# A nanobody against a Rhodococcus nucleotidyltransferase

The target was a nucleotidyltransferase from Rhodococcus, possibly a single domain of it: MDKSLLRFKSFCEEVLSICDEVGVTPIIYGSLAVRHYTGDESIPVNDLDFLVPDACLGSVLAILNDREIEHSFDSEWRSLILLKGGSKIELDSIELYHPGEHHFDCFDFFGLSLKVIGLTALKAVYDEAAFNDPENPSYKKKCDILRDVPESHLGVVDGPPAAG

The starting binder was this nanobody, numbered sequentially rather than by an antibody scheme: QVQLAESGGGLVQPGGSLRLSCSASGGDEEIALMGWYRQAPGKQRELVASIFVFGETITNYADSVKGRFTISRDNVEKRVYLEMNNLKPEDTAVYYCNAKIRLGQYWGQGTQVTVSS

Predicted structure:
Amino acid sequence: MDKSLLRFKSFCEEVLSICDEVGVTPIIYGSLAVRHYTGDESIPVNDLDFLVPDACLGSVLAILNDREIEHSFDSEWRSLILLKGGSKIELDSIELYHPGEHHFDCFDFFGLSLKVIGLTALKAVYDEAAFNDPENPSYKKKCDILRDVPESHLGVVDGPPAAG
Amino acid sequence: QVQLAESGGGLVQPGGSLRLSCSASGGDEEIALMGWYRQAPGKQRELVASIFVFGETITNYADSVKGRFTISRDNVEKRVYLEMNNLKPEDTAVYYCNAKIRLGQYWGQGTQVTVSS
Repeated sequence: MDKSLLRFKSFCEEVLSICDEVGVTPIIYGSLAVRHYTGDESIPVNDLDFLVPDACLGSVLAILNDREIEHSFDSEWRSLILLKGGSKIELDSIELYHPGEHHFDCFDFFGLSLKVIGLTALKAVYDEAAFNDPENPSYKKKCDILRDVPESHLGVVDGPPAAG
Repeated sequence: QVQLAESGGGLVQPGGSLRLSCSASGGDEEIALMGWYRQAPGKQRELVASIFVFGETITNYADSVKGRFTISRDNVEKRVYLEMNNLKPEDTAVYYCNAKIRLGQYWGQGTQVTVSS
């Protein structure tokens, strides 16, 4: 595990606790999930991106208003952005960002057990992103390196969908 | 891939009304978030209204159109509507249908709305 990501541990733990208060287990996706499946540490991880049910965004927002966590809600993209100590964590609507059936894996993040989006779903996310924005070199790179990850034997442990 | 087609634009007098329609085709996934953006000459494209449908319906409106515009959606036909009432000259713009899914978004070709002064 790239030790530079340790800067997220305390903030991530706090976010997991808030999600637990509203009865949801968030699902990591984005660049951290790409690193999980590919093992490619050249993929930058500048923030942590989580999927949560859209219905919980309001409840999480209410809790954040009672805490010392800087936050903002992007209503155009149904995304709740949290900032602490120069680090960013996003909570994104699962219904917008990953519609349909959900499968996931789990991995260790500095002693925290994180749920992660399934490999098939992660491939679909970046296939869509690369198609929609073909000039984005980051989307293209992630799409390309994910395509080469075999689903039968490398890191594909699909579990039940996230419980609300 | 999702394709969007708008209709219903035109020329109208101040105080008048128009109804925009947008149909979505293609893609195999339900699209939870659709909306309307507009772009006036020399200005950036801005959100006018959006509609999110999953169990509950959630609408969002720009402050400048609240109380005058109404967004609605027919999920069976994958169609979104914008009812525009009490139109003002500052509503003159090209109106674009938008759909968001995963990390992507899709745009229609745009329909011109002109409110004569």

All structures and binding outcomes here are computational predictions, and none has been measured.

## CDR1 and the target's Glu95

The first candidate carried A32D in the binder's CDR1, where Ala32 only grazed the target's Glu95. Predicted binding was far weaker than for the starting design, which remained the baseline. The aspartate made marginal contact with target Glu95 and Pro99. It probably suffered from bringing a negative charge, and extra bulk, close to an acidic residue.

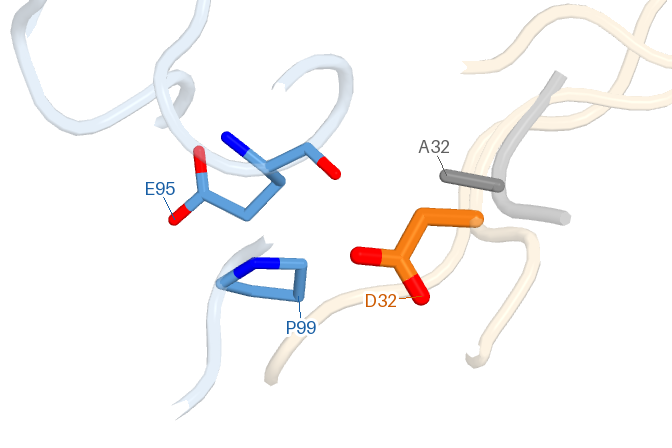
A32D beside target Glu95 and Pro99, with the old side chain in gray, the new one in orange and target residues in blue. Dashes in these pictures mark polar contacts in a single prediction; the discussion ignores those that don't recur across predictions.

## CDR3 along the target's Trp77 and Val125

K100N shortened a CDR3 lysine that lay against the target's Glu76 and Trp77. This candidate ranked far worse, and no reliable bound structure emerged. Lysine can rest its hydrocarbon stem on an aromatic ring while holding a positive charge near a glutamate, and asparagine likely served neither purpose.

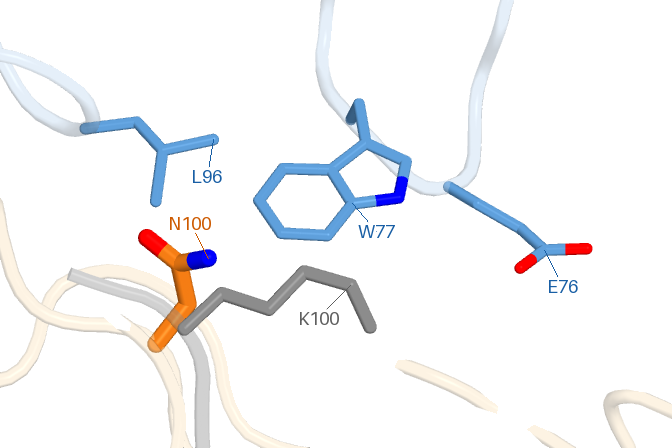
K100N overlaid on the baseline's pose, with target Glu76, Trp77 and Leu96.

R102N replaced an arginine that touched target Ala124, Val125 and Glu128, formed a salt bridge with Glu128, and shared a backbone hydrogen bond with target Leu96. Predicted affinity was much lower. The nanobody could not be placed with confidence, suggesting that a short polar side chain was a poor substitute for arginine's long reach across this helix.

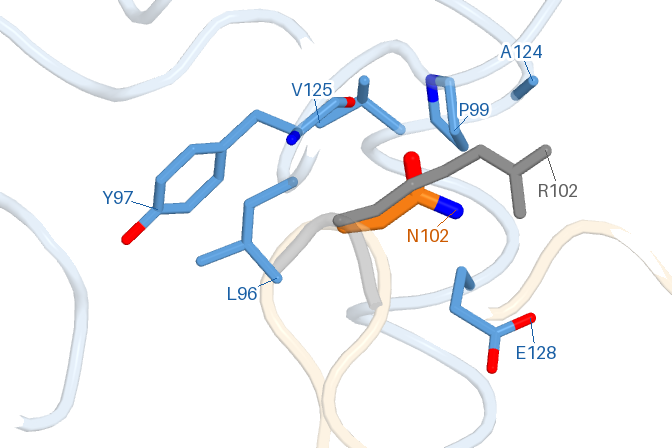
R102N with target Leu96, Ala124, Val125 and Glu128.

Next door, L103Q changed a leucine nestled against target Tyr97, Val125, Tyr126 and Ala129. The candidate was predicted to bind more weakly. Glutamine kept those neighbors except Tyr126, and the binder's Tyr106 stopped packing against target Glu128. The likely cost was putting an amide, which needs water or hydrogen-bond partners, on a largely nonpolar patch.

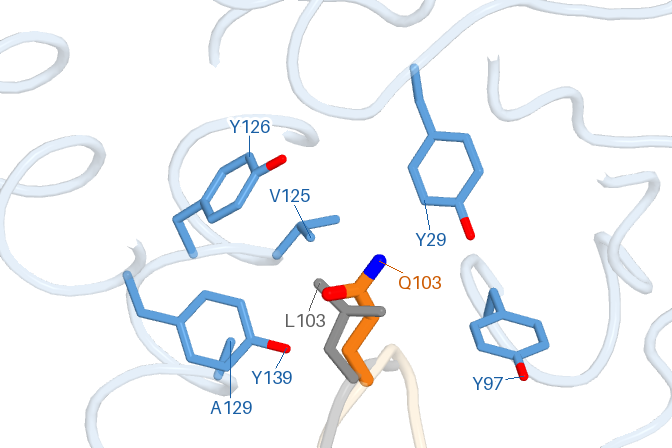
L103Q among target Tyr97, Val125, Tyr126 and Ala129.

F52T, K100V and R102I came together. In CDR2, Phe52 had rested on target Asp54, Arg78 and Glu95, while Lys100 and Arg102 made the contacts described above. The combination was far inferior by the score and gave no dependable pose. Short, branched side chains may have removed too much contact at once, but the blame could not be divided among them.

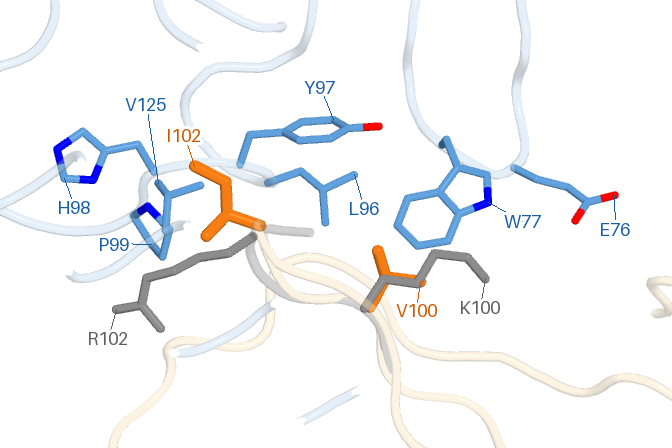
R102I and K100V overlaid on the baseline's pose, near target Glu76, Trp77, Leu96 and Val125.

I101S exchanged a CDR3 isoleucine that leaned on target Pro99 for a small polar residue. Predicted binding was stronger, and this candidate became the baseline. Ser101 only brushed target Trp77 and Leu96, but the binder's Ala32 and Phe52 now met Leu96, and its Ile58 reached target Asp54. Binder Gln1, Leu47 and Phe52 lost their packing with target Phe131, Glu76 and Arg78, respectively. Removing bulk may have let the surrounding loops settle differently.

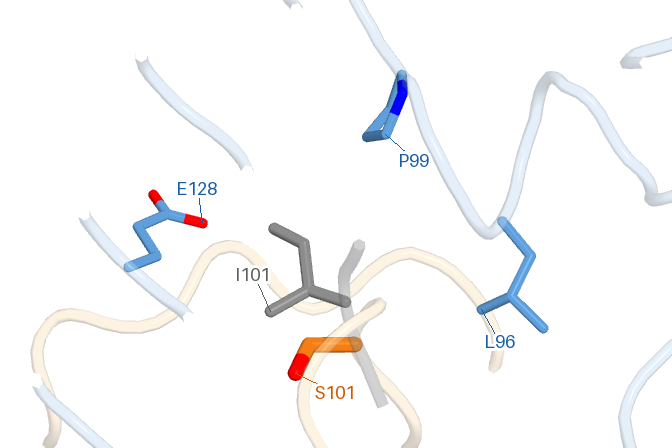
I101S with target Leu96, Pro99 and Glu128.

## The loops around the target's Pro99 and Glu128

The next candidate combined E30L in CDR1, F54S in CDR2 and G104A in CDR3. In the baseline, neither Glu30 nor Phe54 touched the target consistently, and Gly104 skimmed target Trp77. It ranked better, so all three mutations joined I101S in the baseline. Leu30 packed against target Pro99, Ser54 grazed the same proline, and Ala104 still skimmed Trp77. The binder's Arg102 gained a hydrogen bond to the backbone of target Tyr97, while Ile58 left Asp54. Trading a charge for a nonpolar contact at position 30 plausibly helped, although no mutation was tested alone.

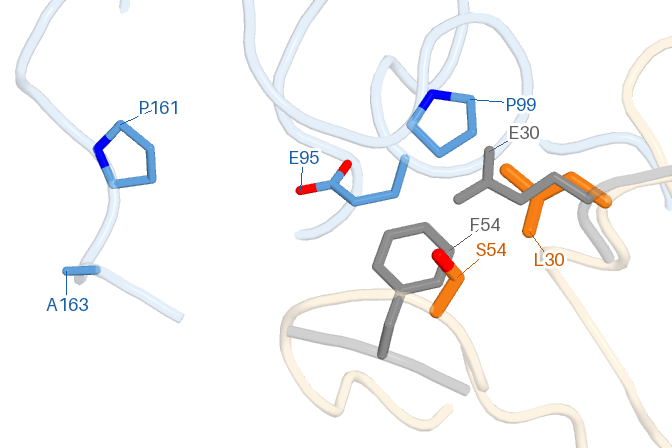
F54S and E30L, with target residues including Glu95 and Pro99.

R102N was then tried on this baseline, where the arginine lay along target Tyr97, Val125 and Glu128, bonding to the Tyr97 backbone and pairing with the Glu128 charge. Predicted affinity was lower. Asn102 retained only packing against Glu128, a contact that binder Leu103 lost. New contacts from binder Lys100, Ser101 and Ala104 did not compensate. Again, asparagine seemed too short and polar for the surface around Val125.

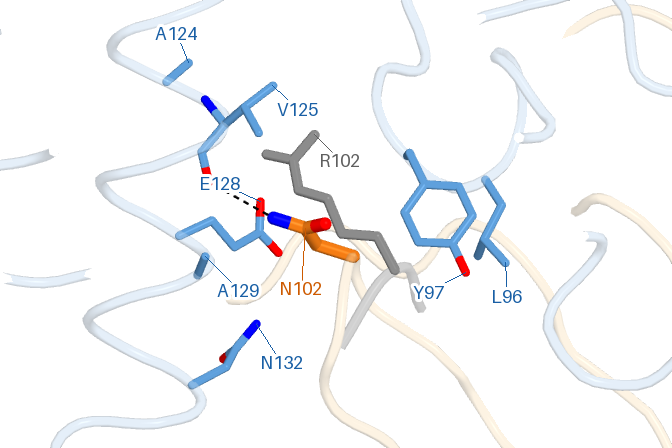
R102N with target Tyr97, Val125, Glu128 and Asn132.

L30F, K100R and S101Q each enlarged a binder side chain. Leu30 had sat on target Pro99 and Lys100 on Trp77, with Ser101 just reaching Trp77 and Leu96. Together they were predicted to bind more weakly. Arg100 kept Trp77 and formed a salt bridge with target Glu76, and Gln101 hydrogen-bonded to target Glu128. However, Phe30 found no stable partner, and binder Ile58, Asn60 and Leu103 lost contacts. These losses may have outweighed the gains, a reminder that new polar bonds need not improve an interface.

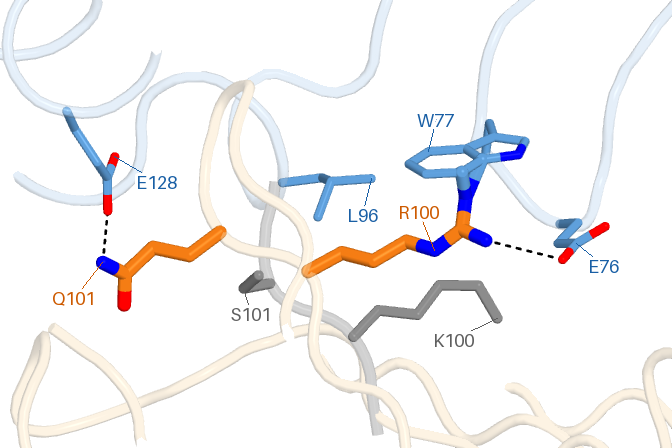
K100R and S101Q with target Glu76, Trp77, Leu96 and Glu128.

Another candidate joined L30E, A32G and R102L. These replaced the leucine on target Pro99, the alanine on target Leu96 and the arginine paired with target Glu128. It was inferior by the score. Glu30 sat near the like charge of Glu128, and Gly32 had no lasting contact. Leu102 still packed against target Tyr97, Val125 and Glu128, and its backbone bonded to target Asn132. Charge repulsion and the missing alanine methyl were plausible costs, but this candidate could not separate the three mutations.

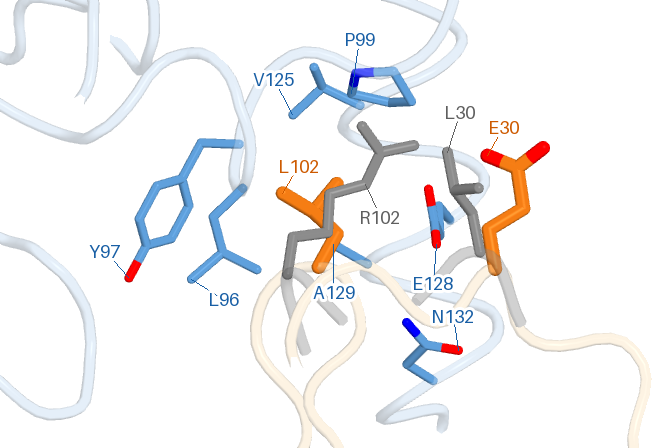
R102L and L30E with target Tyr97, Pro99, Val125, Glu128 and Asn132.

## Side chains facing the target's Trp77, Ala129 and Leu96

Q105E put a charge on a CDR3 glutamine that rested against target Trp77. Predicted binding was essentially unchanged, and the baseline was kept. Glutamate held the same contact, probably because it has nearly the same length and shape as glutamine.

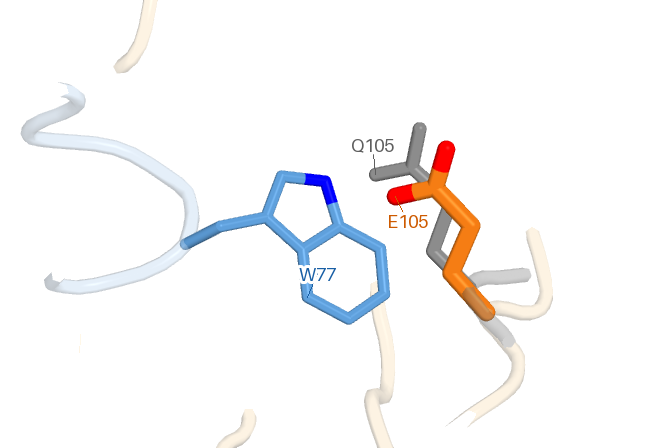
Q105E beside target Trp77.

L103Y introduced an aromatic ring where the baseline's leucine now packed against target Glu128. The candidate ranked about the same and was not adopted. Tyr103 touched target Ala129 instead, and binder Ile58 regained target Asp54. The site apparently had room for a larger side chain with a substantial nonpolar surface.

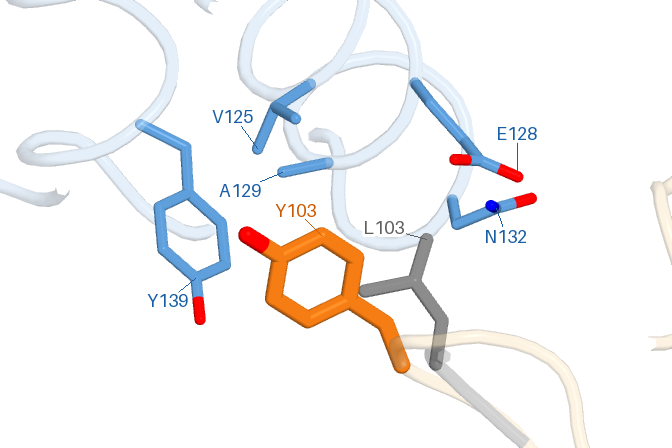
L103Y with target Val125, Glu128, Ala129, Asn132 and Tyr139.

L103F replaced that same leucine on Glu128 with a ring lacking the hydroxyl. Predicted affinity hardly moved, so leucine stayed. Phe103 spread over target Val125, Glu128, Ala129 and Asn132, and Ile58 again met Asp54. The contacts did not explain why this broader footprint brought no advantage.

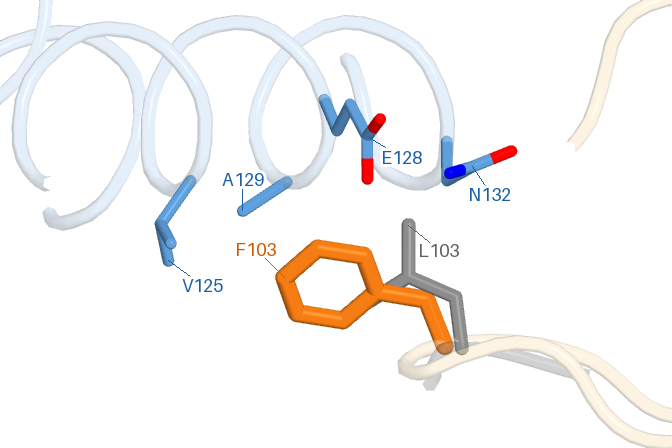
L103F with target Val125, Glu128, Ala129 and Asn132.

In CDR1, L33V trimmed a leucine that touched the target's Leu96. This candidate was predicted to bind far more weakly. Val33 still contacted Leu96, and binder Ser101 even gained a hydrogen bond to target Glu128, so the contacts offered no clear explanation. Valine is shorter and branches closer to the backbone, which might have disturbed the fit or the loop's shape.

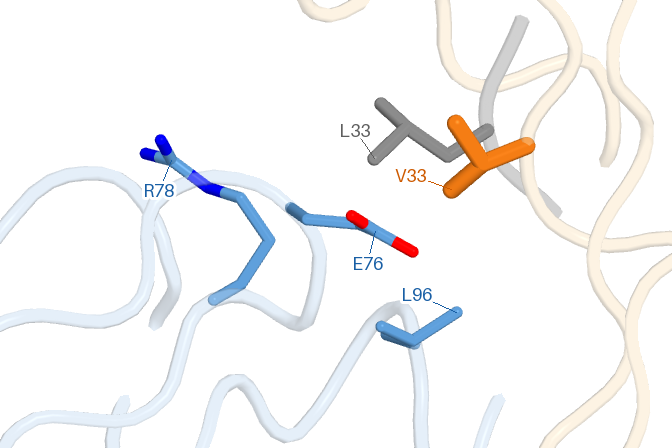
L33V with target Glu76, Arg78 and Leu96.

## CDR3 between the target's Trp77 and Glu128

Q105L swapped the glutamine on target Trp77 for a nonpolar residue. It ranked far worse, with no trustworthy model of the complex. Leucine beside tryptophan can look attractive, but the tolerance of glutamate suggested that this position needed a slender stem with a polar tip.

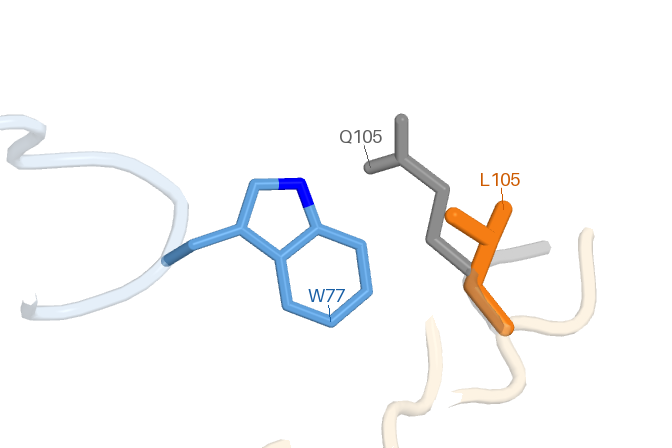
Q105L beside target Trp77.

K100V, R102V and Q105Y altered both binder residues that packed against target Trp77, along with the arginine spanning target Tyr97, Val125 and Glu128. Predicted binding was much weaker, and the nanobody's placement was uncertain. The result was consistent with the earlier sensitivity of positions 100 and 105, though it isolated no single cause.

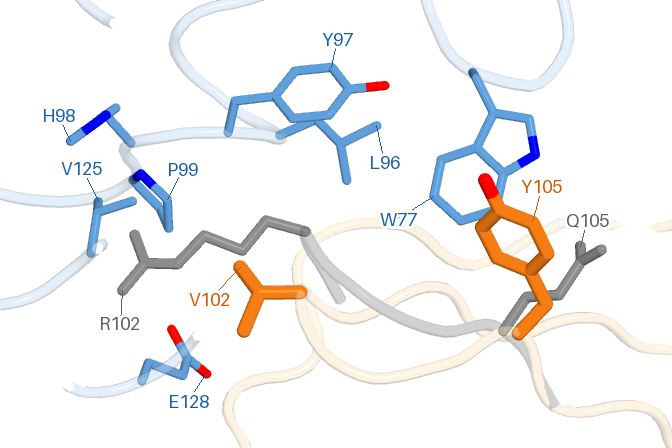
R102V and Q105Y overlaid on the baseline's pose, near target Trp77, Tyr97, Val125 and Glu128.

R102L was also made alone, replacing the arginine that contacted target Tyr97 and Val125 and formed the salt bridge with Glu128. The candidate was predicted to bind more tightly and became the baseline. The pose shifted, with Leu102 settling against target Tyr29, Leu51, Leu96 and Val125 and making a backbone-to-backbone hydrogen bond with Leu96. Binder Leu30 moved from target Pro99 to Ala124 and Glu128, and Gln1 regained target Phe131. Binder Asn60 lost its bond to target Arg78, and Leu103 left Glu128. Burying leucine in a hydrophobic pocket probably more than repaid the lost salt bridge. In hindsight, the earlier combination containing R102L was likely held back by L30E, A32G or both.

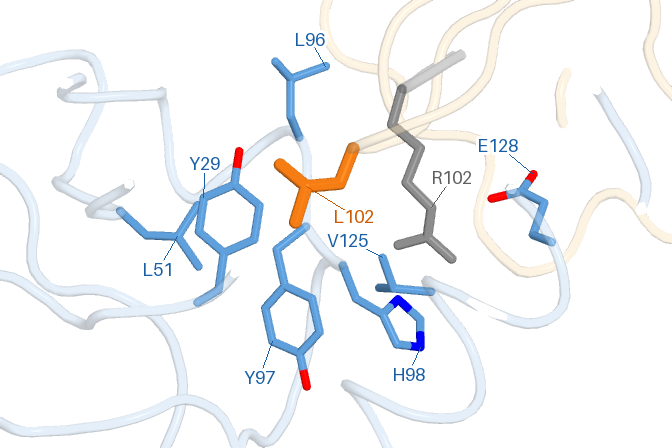
R102L with target Tyr29, Leu51, Leu96, Tyr97, Val125 and Glu128.

## The interface as a whole

The best design carried E30L, F54S, I101S, R102L and G104A. It ranked far better than the starting nanobody, and its interface was predicted with confidence.

Its sequence was: QVQLAESGGGLVQPGGSLRLSCSASGGDELIALMGWYRQAPGKQRELVASIFVSGETITNYADSVKGRFTISRDNVEKRVYLEMNNLKPEDTAVYYCNAKSLLAQYWGQGTQVTVSS

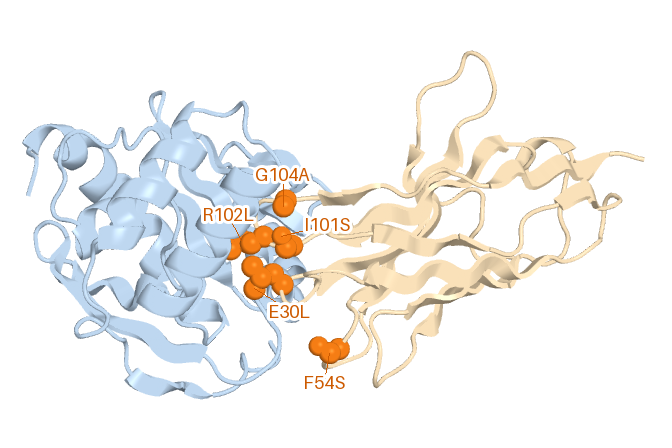
The final complex, with the target in pale blue, the binder in pale orange and the side chains that differ from the start as orange spheres.

The predictions favored a binder with a nonpolar center built around the target's Leu96 and Val125. Binder Ala32, Leu33, Phe52 and Leu102 converged on Leu96, with Leu102 reaching on to target Tyr29 and Leu51. Position 103 did best with leucine or an aromatic ring against the neighboring helix. A small serine suited position 101 and ended up hydrogen-bonded to target Glu128, as was binder Tyr106. Leu30, Ser54 and Ala104 were supported only as a group.

At the target's Trp77, the predictions favored long side chains with polar ends: lysine at binder position 100, and glutamine or glutamate at 105. Framework residues Tyr37, Leu47 and Asn60 contacted the target loop at Ser75 and Glu76, although they were never varied.

The binder changes to avoid were aspartate at 32, valine at 33, asparagine at 100 or 102, glutamine at 103 and leucine at 105. Overall, the predictions favored well-fitted nonpolar packing at the center, even at the price of a salt bridge, with long polar side chains kept beside it.